The target was the carrier domain of tyrocidine synthase 2 from Brevibacillus parabrevis, a type of domain that holds intermediates during nonribosomal peptide synthesis. The binding site was a mostly helical surface, with a few residues contributed by adjoining loops.

Target sequence: APTTELEQKLVAIWEQILGVSPIGIQDHFFTLGGHSLKAIQLISRIQKECQADVPLRVLFEQPTIQALAAYVEGGE

The binder was an antibody Fv with a heavy chain (HC) and a light chain (LC), starting as: VH: EVQLVQSGAEVKKPGSSVKVSCKASGGSFSDYAISWVRQAPGQGLEWMGVIIPIFGTANYAQKFQGRVTITADESTSTAYMELSSLRSEDTAVYYCARGTENGFALLYWGQGTLVTVSS VL: NFMLTQPHSVSESPGKTVTISCTRSSGNIGDLNVQWYQQRPGSAPTTVIYEMNKRPSGVPDRFSGSIDSSSNSASLTISGLKTEDEADYYCQSFDYSVNYMVFGGGTKLTVL

This is the structural model for those sequences.
Amino acid sequence: APTTELEQKLVAIWEQILGVSPIGIQDHFFTLGGHSLKAIQLISRIQKECQADVPLRVLFEQPTIQALAAYVEGGE
Amino acid sequence: EVQLVQSGAEVKKPGSSVKVSCKASGGSFSDYAISWVRQAPGQGLEWMGVIIPIFGTANYAQKFQGRVTITADESTSTAYMELSSLRSEDTAVYYCARGTENGFALLYWGQGTLVTVSS
Amino acid sequence: NFMLTQPHSVSESPGKTVTISCTRSSGNIGDLNVQWYQQRPGSAPTTVIYEMNKRPSGVPDRFSGSIDSSSNSASLTISGLKTEDEADYYCQSFDYSVNYMVFGGGTKLTVL
Repeated sequence: APTTELEQKLVAIWEQILGVSPIGIQDHFFTLGGHSLKAIQLISRIQKECQADVPLRVLFEQPTIQALAAYVEGGE
Repeated sequence: EVQLVQSGAEVKKPGSSVKVSCKASGGSFSDYAISWVRQAPGQGLEWMGVIIPIFGTANYAQKFQGRVTITADESTSTAYMELSSLRSEDTAVYYCARGTENGFALLYWGQGTLVTVSS
Repeated sequence: NFMLTQPHSVSESPGKTVTISCTRSSGNIGDLNVQWYQQRPGSAPTTVIYEMNKRPSGVPDRFSGSIDSSSNSASLTISGLKTEDEADYYCQSFDYSVNYMVFGGGTKLTVL
């Protein structure tokens, strides 16, 4: 379950992009139907709505909301 | 410095195919979008498709679906665009361009490859 | 799906300021990341603005990008115009509903 404001934002973004709900913070983006264009769409939405730059490789290697939130909050 | 160097100009007959290469240097290749954009003489920019090499899949503009194949070779940091069943209206300069880490902004452009289709 | 519309041409004198518009046909311009490309005759395009208002390294700060929600448009503004700014300018974004990269039709800037 999402426990931070950032995690809640990311859940909403993922649900809109993937067209699936509910989404857990440990669910795998690519298992839920994500693919290359949706991955770029996700990263673009994060940049615009969360003011954070997430490299594609981070999503590819750590494809969960929990991991993305940690990346964004850590500033890395 | 990221640089994209494309293969040289080609003259082709109608009905044939052309394959243009785009070699990237000076930066990462696999996890950035590589788009192909063409420009007919005196015309604007027209997107053909994109590949993100780490995913190994390409996406094509509907207009070119069935005629274009975009591939990437990670070992040589080279993307390719092949256009088949060429017609005179395919005469254009073909560009490759690499995106940013978070979208479809085209930040680095190749020098362009003129493909002329004539009888 | 949407289109991006630009004026066909604009002109202005050296030292002055010009603004080139890029109007979104449907949906909100604020939902897009808009890029601007400069293309001099005979040359490949180069990127002067990305993600609405960011400049790549080496692009002078007299190039700026902005948004106007009331007209549903993005704008490229070039201040202190130089003759070397004479070029075609294209705006661009991506339409995720149809997975298509959308370019504006281009604007020819004449500096005179």

Numbering ran sequentially along each chain. Binder residues carry HC or LC below, and unprefixed residues are the target's. The site combined hydrophobic side chains, including Phe30, Leu37, Ile40, Leu56 and Phe60, with polar Ser36, Ser44 and Gln47 and charged Lys48, Asp53 and Arg57. All structures and binding outcomes were computer predictions, and none was measured.

Round 1 introduced LC Y96F in CDR-L3, where the tyrosine had rested against Gln41. Per the model, the mutation probably raised affinity slightly, and the variant became the running best. LC Phe96 kept Gln41 and also reached Ile40, while LC Asn33 lost a hydrogen bond to Ser44. Without its hydroxyl, the ring may have settled more easily beside the nonpolar isoleucine.

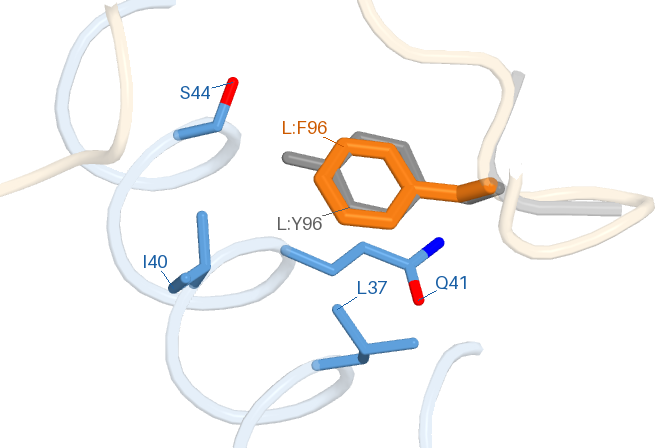
LC Y96F, with the old side chain in gray, the new one in orange, and target Leu37, Ile40, Gln41 and Ser44 in blue. Only one of the repeated predictions is pictured each time, with dashes for its possible hydrogen bonds; some don't hold up in repeat predictions, and the text doesn't count them.

Round 2 tried HC A58T in CDR-H2, where the alanine had no lasting contact with the target. Upon mutation, the complex was predicted to form about as readily, and the running best stood. The threonine made no lasting contact either, which probably explained the indifference despite small shifts elsewhere.

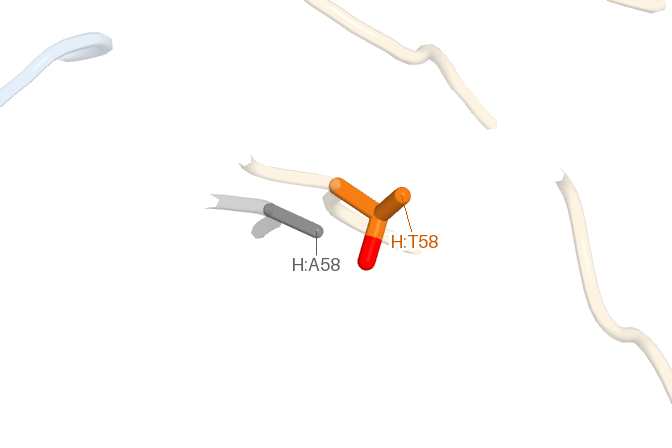
HC A58T, with no target residue near enough to be drawn.

Round 3 paired HC F55L in CDR-H2 with LC N33E in CDR-L1. The phenylalanine had nestled among Phe30, Ser36, Ala39, Leu56 and Phe60, and the asparagine had hydrogen-bonded to Gln47 and Lys48. All told, the variant was predicted to bind far more weakly and was dropped. It could not be placed reliably on the target, so new contacts could not be read. Shrinking a hydrophobic anchor while altering a polar one may have loosened two regions at once.

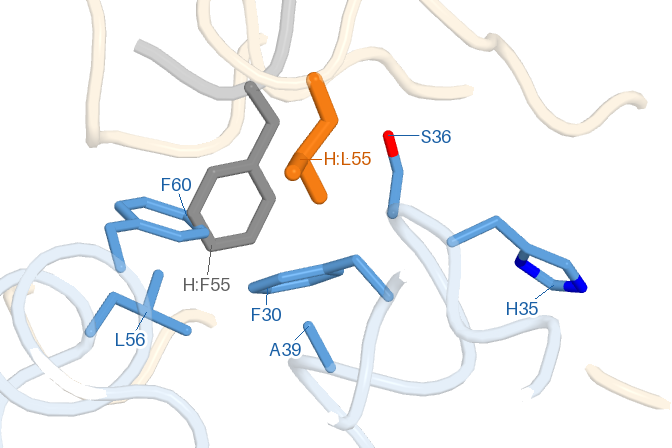
HC F55L with target Phe30, Ser36, Ala39, Leu56 and Phe60.

Round 4 combined HC S28T, at a CDR-H1 serine without persistent contacts, and LC N99F, at a CDR-L3 asparagine lying against Leu37. Following these mutations, the modelled complex was less stable, and neither was kept. HC Thr28 only grazed Arg57. LC Phe99 still met Leu37, but HC Phe104 lost that residue and HC Ile52 lost Ile40 and Leu56. The added ring may have crowded its neighbours, though its effect was not isolated.

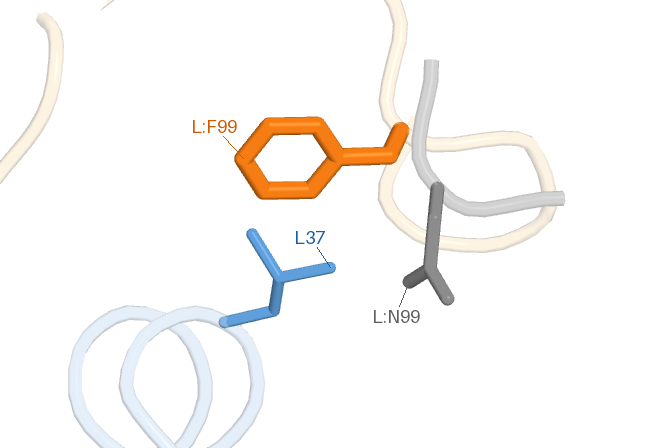
LC N99F with target Leu37.

Round 5 made HC F104L in CDR-H3 and LC D31S in CDR-L1. The phenylalanine had covered Leu37 and Ile40, while the aspartate had just brushed Lys48. Predicted binding improved, and this variant became the running best. HC Leu104 retained only Ile40, and LC Ser31 stayed at the fringe of Lys48. The contacts did not explain the gain, and neither mutation could be credited alone.

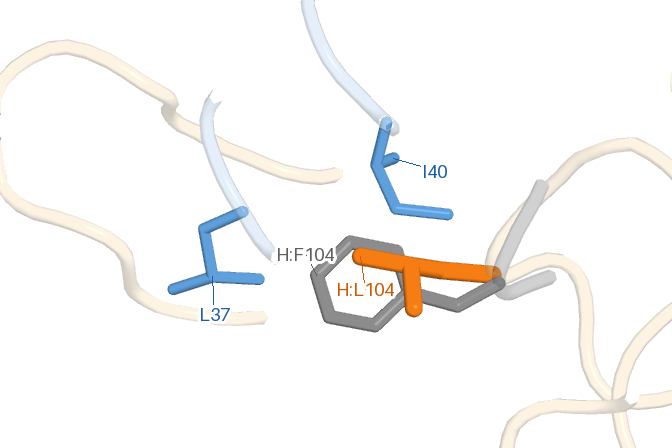
HC F104L with target Leu37 and Ile40.

Round 6 joined HC F55L to HC T57K, both in CDR-H2. The phenylalanine had occupied the patch around Phe30 and Phe60, and the threonine had hydrogen-bonded to Ser36. Bearing both substitutions, the binder was predicted to bind less strongly and was set aside. HC Leu55 kept Phe30, Ser36 and Phe60 but missed Ala39 and Leu56. HC Lys57 hardly reached Ser36, and the salt bridge from HC Asp31 to Arg57 disappeared. Leucine probably filled the patch less well, consistent with round 3, although the lysine could also have contributed.

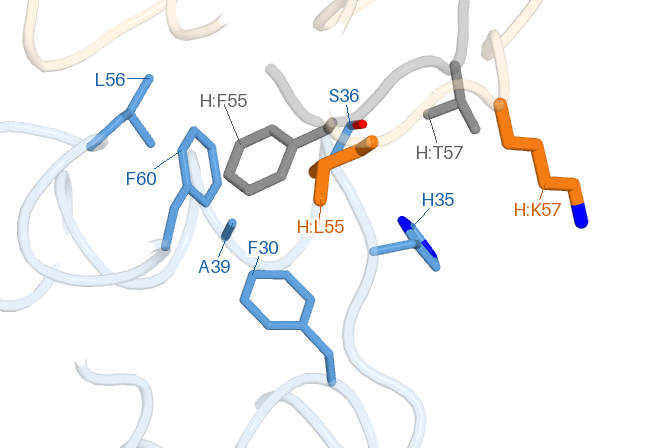
HC F55L and HC T57K with target Phe30, Ser36, Ala39, Leu56 and Phe60.

Round 7 tested HC N59Y in CDR-H2, where the asparagine had hydrogen-bonded to Ser36 and leaned on Leu37. Per the model, affinity was probably little altered, so the running best remained. The tyrosine lay against His35 and Leu37 and hydrogen-bonded to His35, while LC Glu51 lost its bond to Gln47. Gains and losses appeared to cancel.

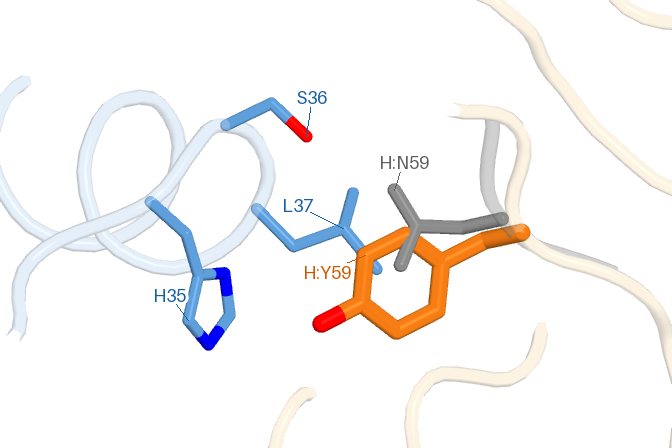
HC N59Y with target His35, Ser36 and Leu37.

Round 8 brought together HC N102Y in CDR-H3 and LC N99V. The first asparagine had hydrogen-bonded to Asp53, and the second had touched Leu37. Upon these mutations, the complex was predicted to form less readily, and both were discarded. HC Tyr102 lay along Asp53, Val54 and Pro55, and LC Val99 kept Leu37. However, HC Ile52 and HC Phe55 lost Leu56, and HC Glu101 lost Pro55. As in round 4, removing the polar LC Asn99 may have been costly, but the pairing left this uncertain.

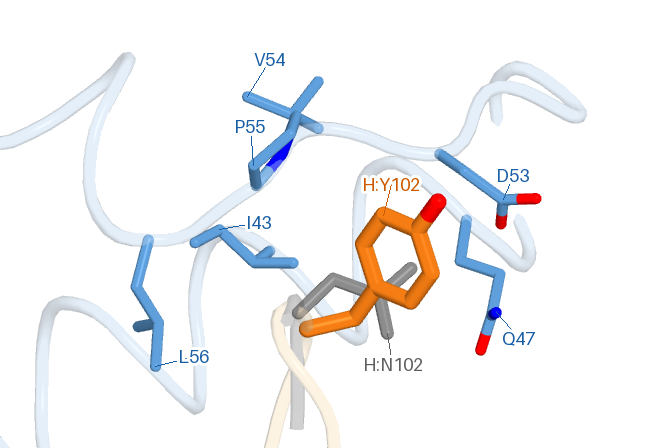
HC N102Y with target Asp53, Val54, Pro55 and Leu56.

Round 9 made LC L32E in CDR-L1, where the leucine's backbone had hydrogen-bonded to Lys48. All told, the variant bound about the same in the model and was not carried forward. The glutamate merely skimmed Ser44, and both its backbone and LC Asn33 lost their bonds to Lys48. A new contact between HC Leu104 and Leu37 may have compensated. Placing an acid near the lysine had produced no salt bridge.

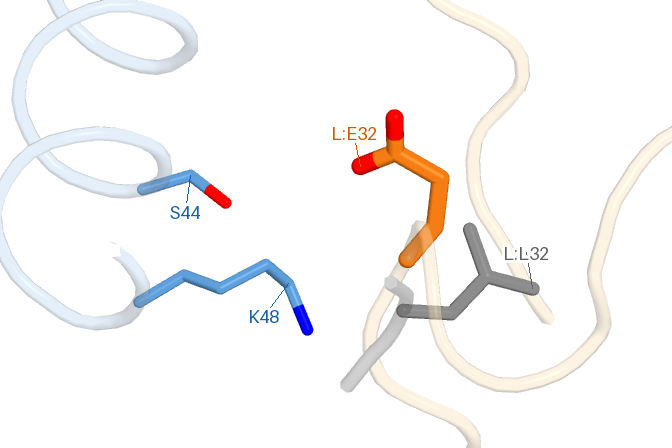
LC L32E with target Ser44 and Lys48.

Round 10 combined HC L104W with LC E51H in CDR-L2. The leucine had sat on Ile40, and the glutamate had hydrogen-bonded to Gln47 while lying near the similarly charged Asp53. Following the mutations, the computed complex was far less stable, and the running best stayed. HC Trp104 spanned Leu37 and Ile40, but LC Phe94 lost Leu37 and LC Phe96 lost Ile40. LC His51 scarcely met Gln47. The bulky indole may have displaced CDR-L3, with the missing hydrogen bond a possible further cost.

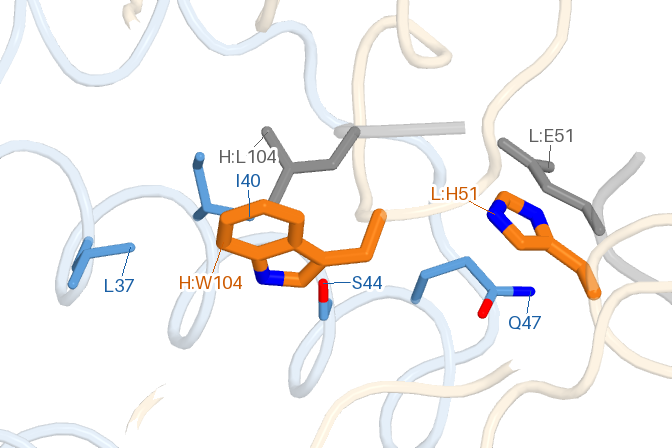
HC L104W and LC E51H with target Leu37, Ile40, Ser44 and Gln47.

Round 11 introduced HC V50Y and HC E101Y. The valine had lightly touched Leu37, while the CDR-H3 glutamate had rested on Pro55 and shared a backbone-to-backbone hydrogen bond with Leu56. Predicted binding was impaired, and the pair was dropped. HC Tyr50 reached Ile40, and HC Tyr101 shifted to Ile43, Gln47 and Asp53, hydrogen-bonding to the last. These contacts perhaps failed to repay the lost hold on Pro55 and Leu56, though either tyrosine could have been responsible.

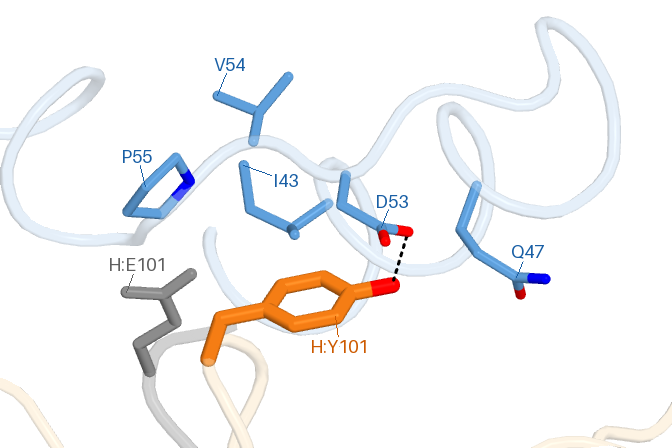
HC E101Y with target Ile43, Gln47, Asp53 and Pro55.

Round 12 paired HC N102I with LC E51Y, replacing hydrogen-bond partners of Asp53 and Gln47, respectively. Bearing these substitutions, the binder had essentially unchanged predicted strength, and the running best held. HC Ile102 contacted Ile43 and Asp53, whereas LC Tyr51 found no consistent partner. HC Ser30 gained a hydrogen bond to Arg57. New packing and the removal of a negative charge near Asp53 may have offset the lost bonds.

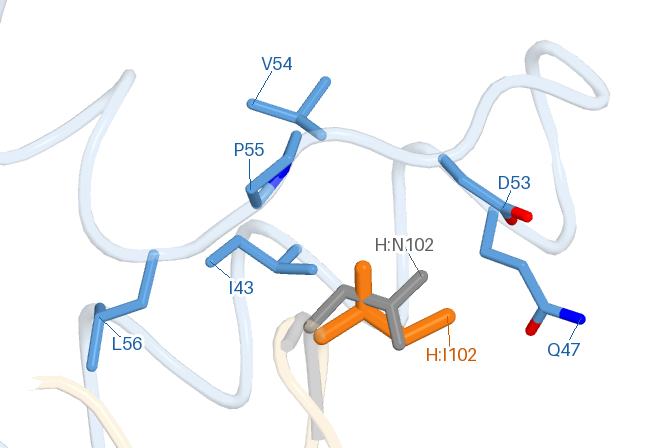
HC N102I with target Ile43, Gln47 and Asp53.

Round 13 made LC G30D and LC N33W in CDR-L1. The glycine had been in marginal contact with Lys48, and the asparagine had hydrogen-bonded to Gln47 and Lys48. Per the model, the pair probably left affinity about where it was, and it was not kept. LC Asp30 took over the backbone hydrogen bond to Lys48 from LC Leu32, and LC Trp33 spread across Ser44, Gln47 and Lys48. Broad packing apparently stood in for polar contacts at this edge.

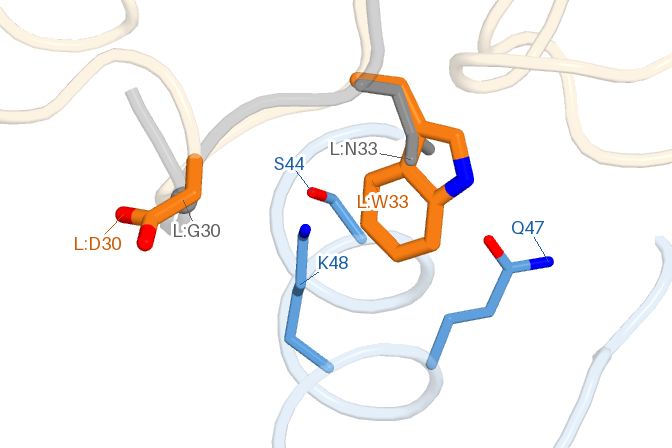
LC N33W and LC G30D with target Ser44, Gln47 and Lys48.

Round 14 tested HC I54V in CDR-H2, where the isoleucine had pressed against Phe60. Upon this mutation, the complex was expected to form less readily, so isoleucine stayed. Valine still touched Phe60, but HC Asp31 no longer packed against Arg57, HC Phe55 lost Ala39, and HC Asn102 lost its bond to Asp53. The extra carbon of isoleucine probably helped seat the surrounding HC loops.

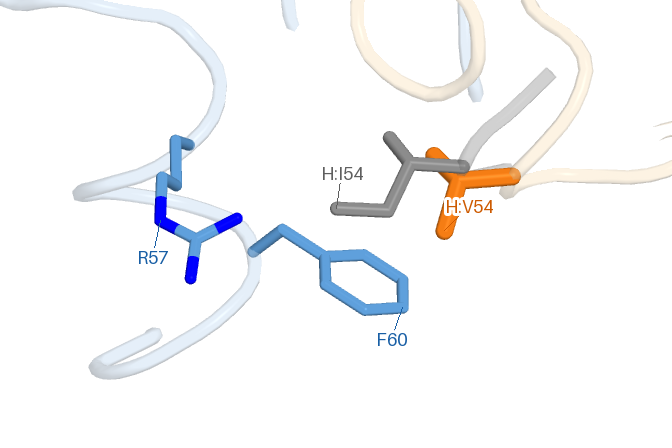
HC I54V with target Arg57 and Phe60.

Round 15 combined LC N33E with the reversion LC F96Y. The asparagine had bonded to Gln47 and Lys48, and the phenylalanine had contacted Ile40 and Gln41. All told, the variant was computed to bind more weakly and was rejected. LC Glu33 lay against Lys48 without either hydrogen bond, LC Tyr96 kept only Gln41, and HC Glu101 lost Pro55 and Leu56. Both mutations may have contributed, since tyrosine had been slightly disfavored in round 1, and a charged glutamate cannot donate hydrogen bonds as an amide does.

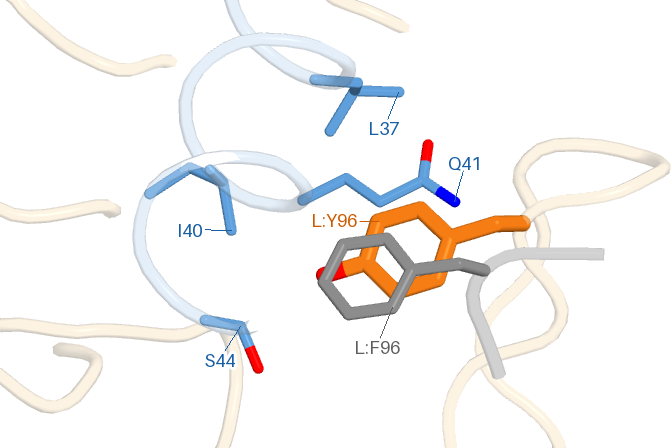
LC F96Y with target Leu37, Ile40, Gln41 and Ser44.

Round 16 introduced LC G30W and LC N99F, where the glycine had grazed Lys48 and the asparagine had met Leu37. Following these mutations, the predicted complex was far less stable, and the running best was unchanged. LC Trp30 made a backbone hydrogen bond to Lys48, and LC Phe99 reached His35, Leu37 and Lys38. Meanwhile HC Asp31, HC Ile52 and HC Phe55 lost packing against Arg57, Leu56 and Ala39, respectively. Extra LC bulk may have tilted the target away from the HC.

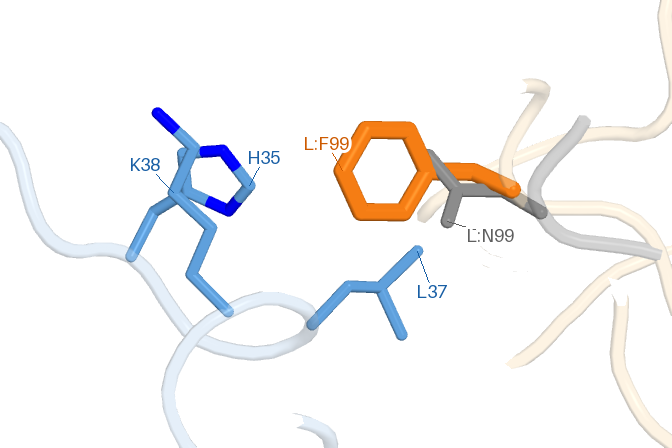
LC N99F with target His35, Leu37 and Lys38.

Round 17 paired HC N59F with HC N102F. The first asparagine had bonded to Ser36 and touched Leu37, and the second had bonded to Asp53. Modelled binding was slightly improved, making this the running best. HC Phe59 lay against His35 and Leu37, and HC Phe102 against Asp53, Val54 and Pro55. HC Ser30 gained a bond to Arg57 and HC Leu104 reached Leu37, although HC Phe55 lost Ala39 and Leu56. Aromatic packing on the target's loops may have narrowly outweighed the two lost hydrogen bonds, but neither ring was tested alone.

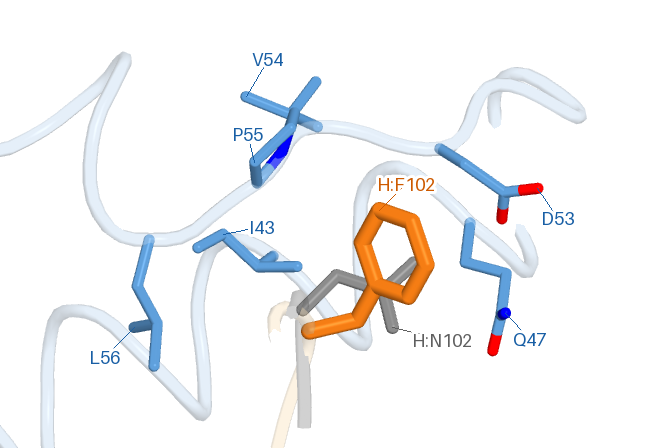
HC N102F with target Asp53, Val54, Pro55 and Leu56.

The round 17 variant was the overall best, carrying HC N59F, HC N102F, HC F104L, LC D31S and LC Y96F. It ranked far above the start in predicted binding, and its interface was modelled with moderate confidence.

Final sequence: VH: EVQLVQSGAEVKKPGSSVKVSCKASGGSFSDYAISWVRQAPGQGLEWMGVIIPIFGTAFYAQKFQGRVTITADESTSTAYMELSSLRSEDTAVYYCARGTEFGLALLYWGQGTLVTVSS VL: NFMLTQPHSVSESPGKTVTISCTRSSGNIGSLNVQWYQQRPGSAPTTVIYEMNKRPSGVPDRFSGSIDSSSNSASLTISGLKTEDEADYYCQSFDFSVNYMVFGGGTKLTVL

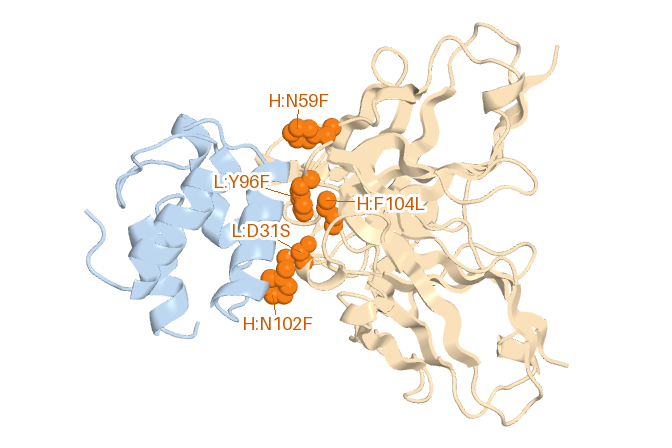
The whole final complex, with the target in pale blue, the binder in pale orange, and side chains that differ from the start as orange spheres.

Overall, the predictions favored closely fitted hydrophobic side chains on two patches. Around Phe30 and Phe60 they preferred HC Ile54 and HC Phe55. Around Leu37 and Ile40 the best arrangement used HC Ile52, HC Leu104, LC Phe94 and LC Phe96, alongside the small, polar LC Asn99. Phenylalanines at HC 59 and HC 102, facing the target's loops, gave a slight advantage as a pair. Polar contacts bordered this core: HC Ser30 and HC Asp31 met Arg57, the HC Glu101 backbone met Leu56, LC Asn33 and LC Glu51 met Gln47, and the CDR-L1 backbone met Lys48. The Gln47 and Lys48 edge tolerated several exchanges without a predicted gain.

The clearest change to avoid was shortening HC Ile54. The predictions also disfavored variants with leucine at HC 55, tryptophan at HC 104 or LC 30, tyrosines at HC 50 and HC 101, glutamate at LC 33, histidine at LC 51, or a hydrophobic replacement for LC Asn99, although those came only from paired mutations. Added bulk was generally disfavored when its new contacts came at the expense of established packing on Leu37 and Ile40.